The target was UPF0435 protein BLi00816/BL03111 from Bacillus licheniformis.

Target sequence: MSDQKTAELNKMIEEISQKLNMLNIGVIKAEDFSNEKLEDLEYLHQMVMKKKSFSPSEMQAIAEELAALRK

Starting antibody Fv, each chain numbered sequentially: VH: QVQLVQSGAEVKKPGSSVKVSCKASGGFFLGAPIHWVRQAPGQGLEWMGIIDTVRDKTYYNQRFKGRVTITADESTSTAYMELSSLRSEDTAVYYCARKELGLPIGLPMDVWGQGTLVTVSS VL: DIVMTQTPLSLSVTPGQPASISCRSSQSPLDSNGKTYFHWYLQKPGQSPQLLIYEVSNRASGVPDRFSGSGSGTDFTLKISRVEAEDVGVYYCMQTVGYISTFGQGTKLEIK

Predicted complex (target, then binder):
């Protein structure tokens, strides 16, 4: 994974974490994701950025999906 | 864990329309494409179409393209399938389905609604 | 669209014996990303379909290891090494390439 791609993925992870008010941002890194899971991470990021607000159950579900995508 | 709960059974006359709802709950609601599949009595599964609200894509089985409309309302976590110009051959159980956690976006649906029986009779 | 053709359409199996179901696609369900979006479902009597095998050979969560999938190109196979009473139902192959999905006709499995 190139340095540019790593920076893009870490930005996506940070944007997800900020929008959901997640306090564990430093735990999840681009390196935690295998190459075959990157498209799924990008899809999750698109979804999170598109939606205006989230219920607590939705936030929990997104956090669970993000965790499930890690290697 | 996402769950898909569909609207109740309907009895319709030929020529009318039906709109079946599919509400996502208990998890990330419309964060994956929603498929619609039907099954006529004693028959196999027939894919009707898909909506992907994240990428703004909607596609239909060509056999239904003129009669089926699939939409979603993210504010209510609900997808809809509307079938118009109903015929007796449209009598079937209609399912909505999507994928669950952590799987590639192209993976098949592993979460299914309970099904909605639509009966078309005169 | 990709046409999925299953054989046989019906089979009757003595408990404990193996079963094999074939599915042929009219064109390969291989995506440009290198993955083959070919899957197997089981629909038990009175139930919604349940995923058995995804991407040719991966068992879904909770699926017993007596179920296995294999294949490449346009030819795919589901095998059950030892059929049990709970395996009764209709088996469907399915492809999900490029937002358009299709099912095979189904194979009804019965215990004799």
């Amino acid at each position: 994974m190139s340095d540019q791609k790593t920076a893009e993925l870490n930005k996506m992870i940070e944007e997800i974490s900020q929008k959901l008010n997640m306090l564990n941002i430093g735990v999840i890194k681009a390196e935690d994701f295998s190459n075959e899971k990157l498209e799924d991470l990008e899809y999750l990021h698109q979804m999170v950025m598109k939606k205006k607000s989230f219920s607590p159950s939705e936030m929990q579900a997104i956090a669970e999906e993000l965790a499930a995508l890690r290697k | 864990q996402v769950q898909l709960v569909q609207s109740g059974a309907e009895v319709k006359k030929p020529g009318s329309s039906v709109k079946v709802s599919c509400k996502a709950s208990g998890g990330f609601f419309l964060g994956a494409p929603i498929h619609w599949v039907r099954q006529a009595p004693g028959q196999g599964l027939e894919w009707m179409g898909i909506i992907d609200t994240v990428r703004d894509k909607t596609y239909y089985n060509q056999r239904f393209k003129g009669r089926v409309t699939i939409t979603a309302d993210e504010s209510t976590s609900t997808a809809y399938m509307e079938l118009s110009s109903l015929r007796s051959e449209d009598t079937a159980v209609y399912y909505c389905a999507r994928k669950e956690l952590g799987l590639p976006i192209g993976l098949p649906m592993d979460v299914w609604g309970q099904g909605t029986l639509v009966t078309v009779s005169s | 669209d990709i046409v999925m053709t299953q054989t046989p359409l019906s089979l009757s199996v003595t408990p404990g014996q193996p079963a094999s179901i074939s599915c042929r696609s009219s064109q390969s369900p291989l995506d440009s990303n290198g993955k083959t979006y070919f899957h197997w479902y089981l629909q038990k009597p009175g139930q919604s379909p349940q995923l058995l095998i995804y991407e040719v050979s991966n068992r879904a969560s909770g699926v017993p290891d007596r179920f296995s999938g294999s294949g490449s190109g346009t030819d795919f196979t589901l095998k059950i090494s030892r059929v049990e009473a709970e395996d009764v139902g209709v088996y469907y192959c399915m492809q999900t390439v490029g937002y358009i999905s299709t099912f095979g006709q189904g194979t009804k499995l019965e215990i004799k």

All structures and outcomes below were computed from models of the binding interface, not measured.

The first variant, heavy-chain F29H+R55T+G102Y, was strongly disfavored by the calculation relative to the starting design, the initial reference. There, heavy-chain Phe29 lay against target Lys51 and Glu58, heavy-chain Arg55 hydrogen-bonded to target Gln46, and heavy-chain Gly102 grazed target Leu69. The variant could not be placed reliably, leaving the cause unresolved.

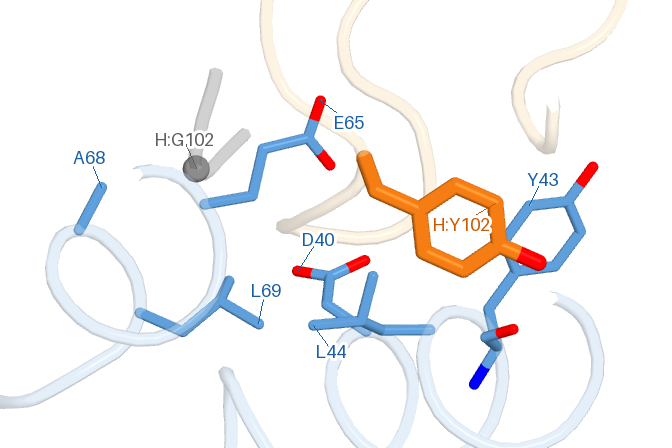
Heavy-chain G102Y overlaid on the reference pose, with the old residue gray, the new orange, and target residues including Tyr43, Glu65 and Leu69 blue. Dashes in these pictures mark polar contacts in a single prediction; the text follows the consensus of the predictions, so the two can differ.

Heavy-chain P104R + light-chain N33Y was also strongly disfavored. Heavy-chain Pro104 had rested on target Asp40, and light-chain Asn33 had just reached target Glu39. No dependable binding geometry emerged for their replacements.

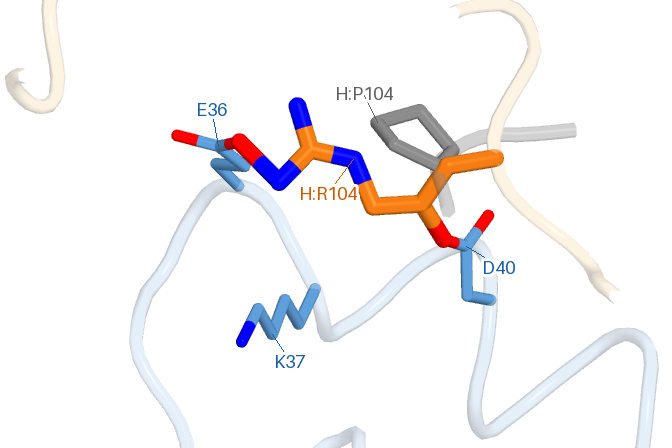
Heavy-chain P104R with target Glu36, Lys37 and Asp40.

The calculation strongly disfavored heavy-chain F28I+L101S+P104R. Besides replacing the proline, it shrank heavy-chain Phe28, which had contacted target Met47, Ala61 and Ile62, and heavy-chain Leu101, which had met target Glu65. The resulting model was too uncertain to interpret.

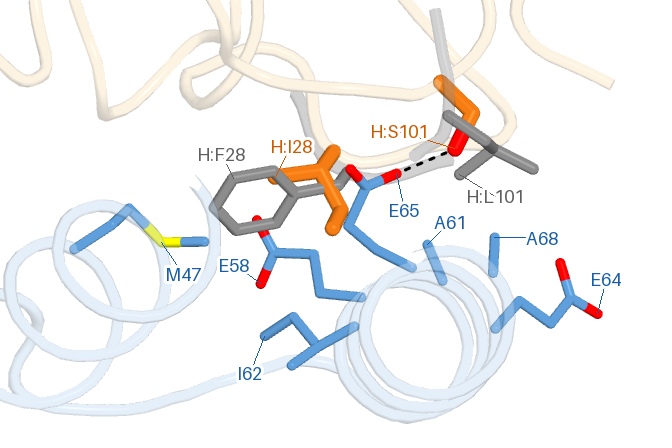
Heavy-chain F28I+L101S with target Met47, Ala61, Ile62 and Glu65.

Heavy-chain V54L+G102V+I105H was disfavored. Heavy-chain Leu54 kept the valine's contacts with target Tyr43, Gln46 and Met47 and added Lys50, while heavy-chain Val102 reached target Tyr43 and Met47. Heavy-chain His105 retained the backbone hydrogen bond to target Asp40 but not the packing there. Heavy-chain Asp52 lost its hydrogen bond to target Tyr43, possibly offsetting the gains.

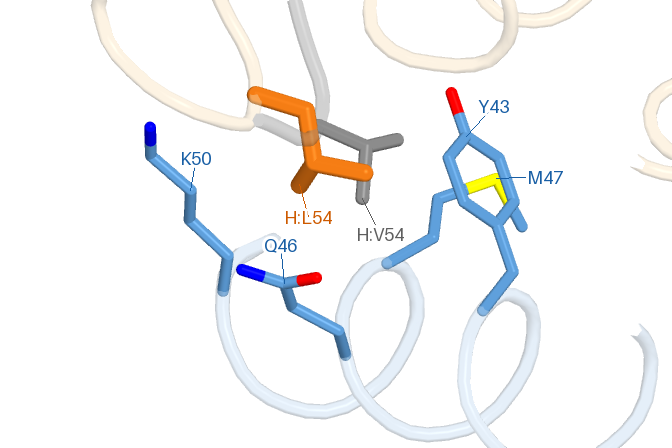
Heavy-chain V54L with target Tyr43, Gln46, Met47 and Lys50.

Heavy-chain F28W+V54Q+G102Y proved strongly disfavored and yielded no trustworthy complex. Two enlarged residues, or a polar amide where valine had met target Tyr43 and Met47, may have disrupted the fit.

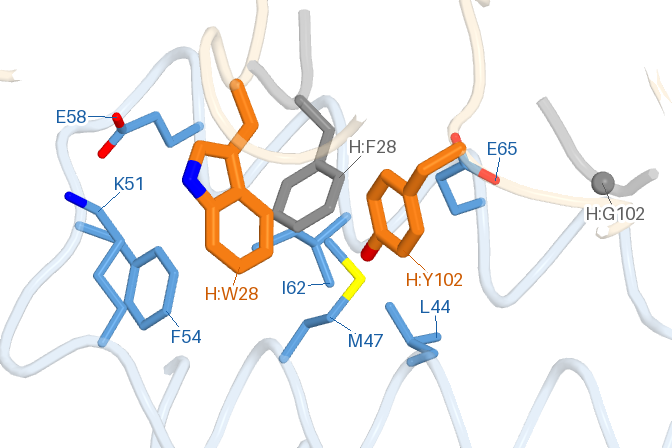
Heavy-chain F28W+G102Y with target Leu44, Met47, Phe54 and Ile62.

Heavy-chain L30I+G106F + light-chain N33Y was favored by the calculation and became the reference. Heavy-chain Ile30 met target Met47, whereas the leucine had lacked a stable partner. Light-chain Tyr33 brushed target Asn35 and Glu36 as well as Glu39. Heavy-chain Phe106 made no persistent contact, and heavy-chain Leu101 left target Glu65. Added nonpolar contact may have helped, but no substitution was isolated.

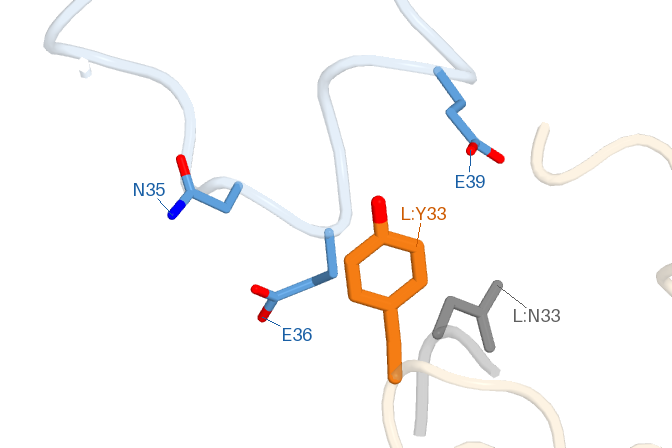
Light-chain N33Y with target Asn35, Glu36 and Glu39, the previous binder overlaid on the new pose.

The calculation favored heavy-chain G31A+I105G, and both substitutions were carried into the reference. Heavy-chain Ala31, like the glycine, only skimmed target Tyr43 and Met47. Heavy-chain Gly105 kept a marginal contact with target Asp40 and came near Glu65 and Leu69. The clearer gains lay elsewhere: light-chain Tyr33 settled against target Asn35, and light-chain Lys35 against target Asp40. Removing the isoleucine side chain may have let the loops reseat.

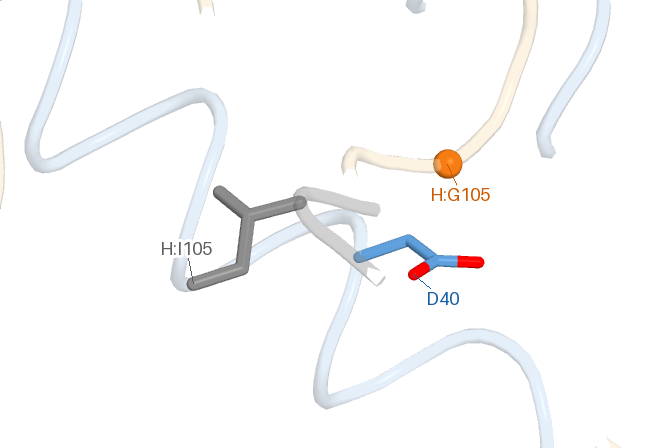
Heavy-chain I105G with target Asp40, the previous binder overlaid on the new pose.

Heavy-chain F28I+T53L+L101S was neither favored nor disfavored. Heavy-chain Ile28 kept target Met47, Lys51 and Glu58 while trading Phe54 for Ile62, and heavy-chain Leu53 preserved the backbone hydrogen bond to target Lys50. Heavy-chain Ser101 gave up the leucine's contacts, by now target Glu58, Ala61 and Ile62. New packing by heavy-chain Ile30 and light-chain Tyr33 may have compensated.

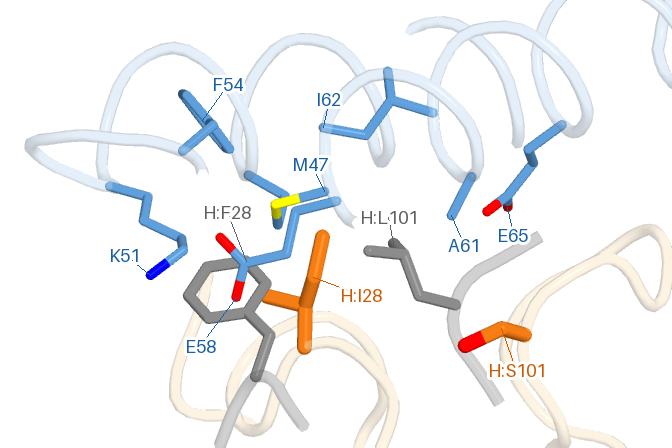
Heavy-chain F28I+L101S with target Met47, Phe54, Glu58 and Ile62.

Heavy-chain T53L + light-chain K35N was disfavored. The backbone bond to target Lys50 again survived. Light-chain Asn35 hydrogen-bonded to the backbone of target Glu36 but, being uncharged, could not replace the lysine's salt bridge to target Asp40. That loss was the likelier cause.

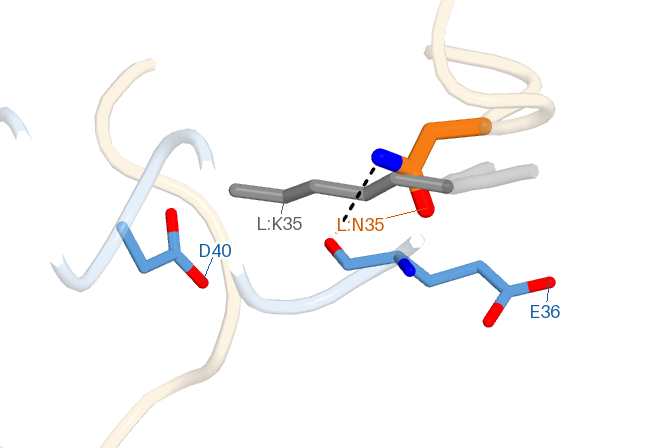
Light-chain K35N with target Glu36 and Asp40.

The calculation was essentially indifferent to heavy-chain T53L + light-chain D31S, so the reference stood. Neither residue at light-chain position 31 engaged the target consistently. Heavy-chain position 53 still held target Lys50 through its backbone, an interaction that need not depend on the side chain.

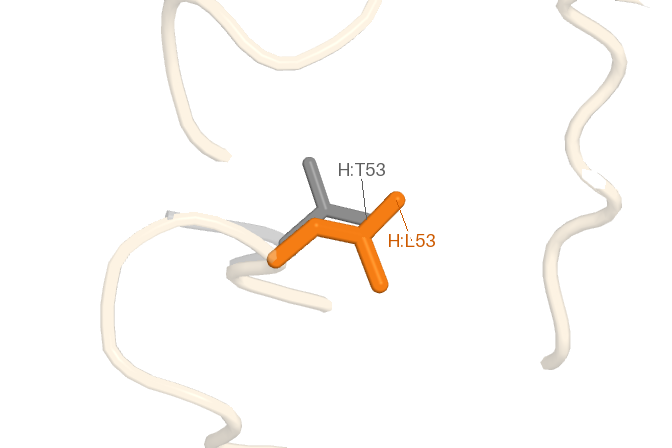
Heavy-chain T53L, with no target residue near enough to draw.

Heavy-chain F28I+P104R + light-chain T96N came out disfavored. Heavy-chain Ile28 contacted only target Glu58 and Ala61, abandoning Met47, Lys51 and Phe54. Heavy-chain Arg104 lost the proline's contact, now with target Ala68, and scarcely reached target Asp40. Light-chain position 96 had no stable partner before or after, pointing toward the heavy-chain losses.

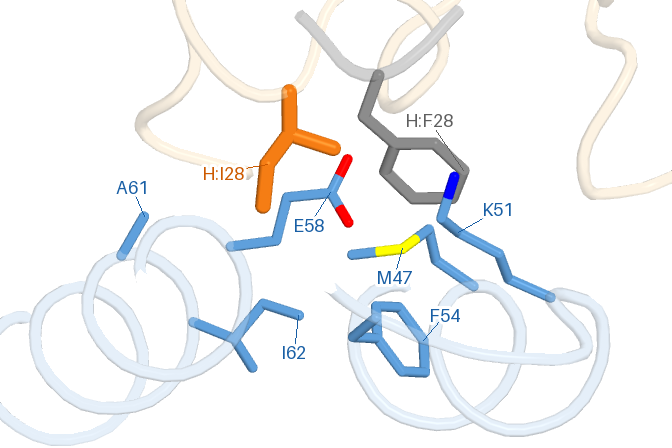
Heavy-chain F28I with target Met47, Lys51, Phe54, Glu58 and Ala61.

The calculation disfavored heavy-chain F28T + light-chain Y33K+K35R. The small, polar heavy-chain Thr28 touched only target Ala61, and light-chain Lys33 lost the tyrosine's backbone hydrogen bonds to target Asn35 and Glu36. Light-chain Arg35 maintained the salt bridge to target Asp40, so removal of the two aromatic residues was the more plausible explanation.

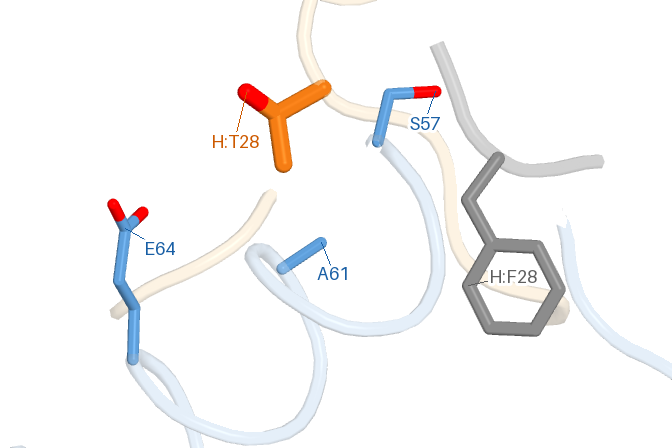
Heavy-chain F28T with target Ser57, Ala61 and Glu64, the reference overlaid on the new pose.

Heavy-chain F28I+P104R was likewise disfavored. Heavy-chain Ile28 exchanged target Phe54 for Ile62, as in the neutral F28I+T53L+L101S variant, while heavy-chain Arg104 left target Ala68 without finding another partner. The comparison suggested that replacing the proline was the costlier change.

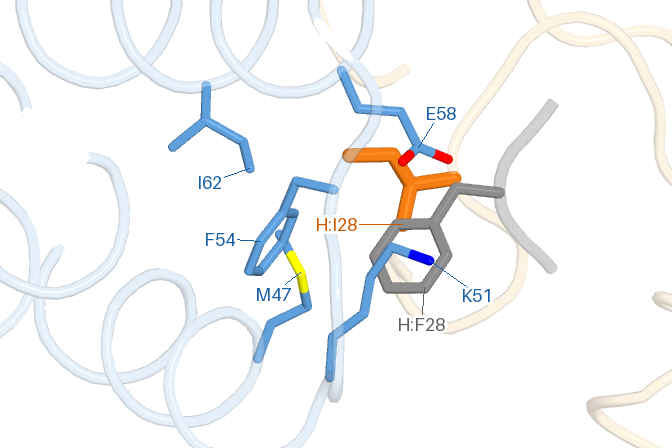
Heavy-chain F28I with target Met47, Phe54 and Ile62.

Combining heavy-chain F28I + light-chain K35N was disfavored. The isoleucine made the same exchange, and light-chain Asn35 again forfeited the salt bridge to target Asp40. A second bridge, from heavy-chain Lys99 to target Glu65, also disappeared, consistent with a cost from lost charge pairing.

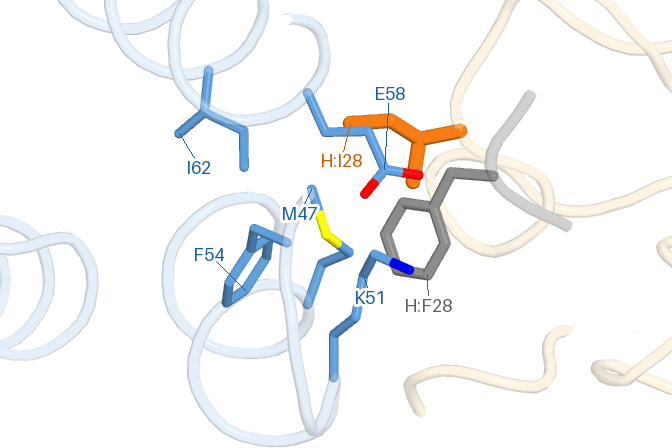
Heavy-chain F28I among target Met47, Lys51, Phe54, Glu58 and Ile62.

The calculation strongly disfavored heavy-chain G27K+T53F + light-chain Y33H. Heavy-chain Lys27 found no lasting partner, and heavy-chain Phe53 kept the backbone bond to target Lys50. Light-chain His33 contacted target Glu39 instead of Asn35 and Glu36. The binder shifted, separating heavy-chain Leu101 from target Glu58, Ala61 and Ile62 and bringing light-chain Asp31 near target Glu39. Lost packing and charge repulsion may both have contributed.

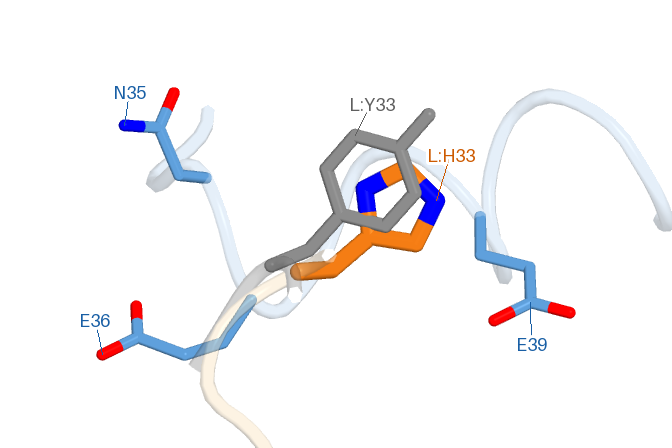
Light-chain Y33H with target Asn35, Glu36 and Glu39.

Heavy-chain D52W+L101M+P104W was strongly disfavored, with no reliable placement on the target. Tryptophans replaced the aspartate hydrogen-bonded to target Tyr43 and the proline beside target Ala68. Crowding was plausible, although the methionine's role could not be separated.

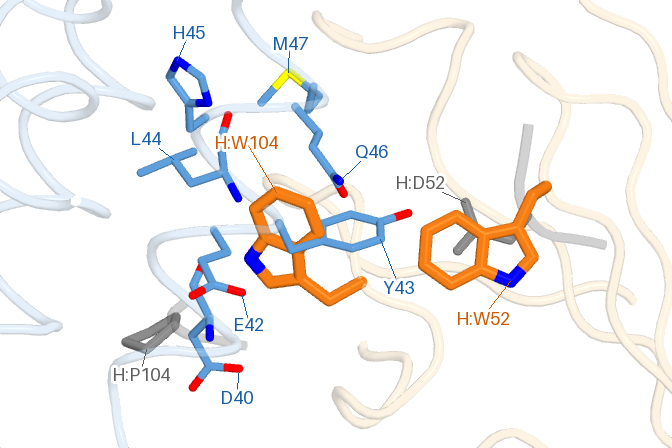
Heavy-chain D52W+P104W overlaid on the reference pose, with target Asp40, Tyr43 and Met47.

Heavy-chain R55K + light-chain G34D+Y37F was disfavored by the calculation. Heavy-chain Lys55 stayed against target Tyr43 but lost the arginine's salt bridge to target Glu39 and hydrogen bond to target Gln46, suggesting that charge alone could not replace the branched guanidinium group. Both light-chain positions remained peripheral, while light-chain Asp31 approached the similarly charged target Glu39.

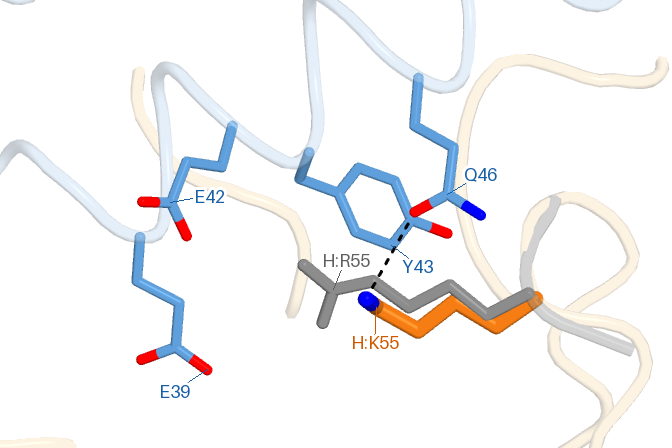
Heavy-chain R55K with target Glu39, Glu42, Tyr43 and Gln46.

The best design carried heavy-chain L30I+G31A+I105G+G106F + light-chain N33Y. It was strongly favored over the start, and its interface was predicted with moderate confidence.

Final sequence: VH: QVQLVQSGAEVKKPGSSVKVSCKASGGFFIAAPIHWVRQAPGQGLEWMGIIDTVRDKTYYNQRFKGRVTITADESTSTAYMELSSLRSEDTAVYYCARKELGLPGFLPMDVWGQGTLVTVSS VL: DIVMTQTPLSLSVTPGQPASISCRSSQSPLDSYGKTYFHWYLQKPGQSPQLLIYEVSNRASGVPDRFSGSGSGTDFTLKISRVEAEDVGVYYCMQTVGYISTFGQGTKLEIK

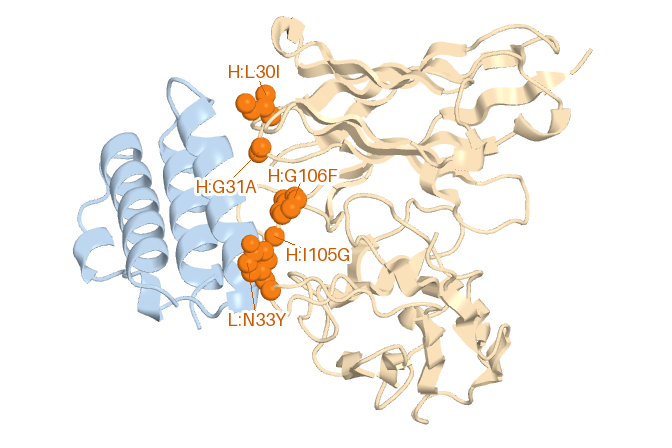
The final complex, with the target pale blue, the binder pale orange and side chains differing from the start as orange spheres.

Overall, the predictions favored nonpolar packing on the target's helices, flanked by charge pairs. In the best model, aromatic heavy-chain Phe28 covered target Met47 and Phe54, while heavy-chain Pro33, Val54 and Phe106 surrounded target Tyr43, to which heavy-chain Asp52 hydrogen-bonded. Heavy-chain Ile30, Leu101 and Pro104 met target Lys50, Ile62 and Ala68, respectively, with glycine at heavy-chain position 105. Light-chain Tyr33 engaged target Asn35 and Glu36. Basic heavy-chain Arg55, heavy-chain Lys99 and light-chain Lys35 paired with target Glu39, Glu65 and Asp40, and acidic heavy-chain Asp56 and light-chain Glu55 with target Lys50 and Lys37.

Because substitutions were always combined, individual preferences remained inferences. Leucine at heavy-chain position 53 appeared tolerable, as did heavy-chain Ile28 and Ser101 in one combination. The predictions favored keeping heavy-chain Pro104 and Arg55, light-chain Tyr33 and a positive charge at light-chain position 35. They argued against a small polar residue at heavy-chain position 28, large aromatics at heavy-chain positions 52 and 102, and acidic groups near target Glu39.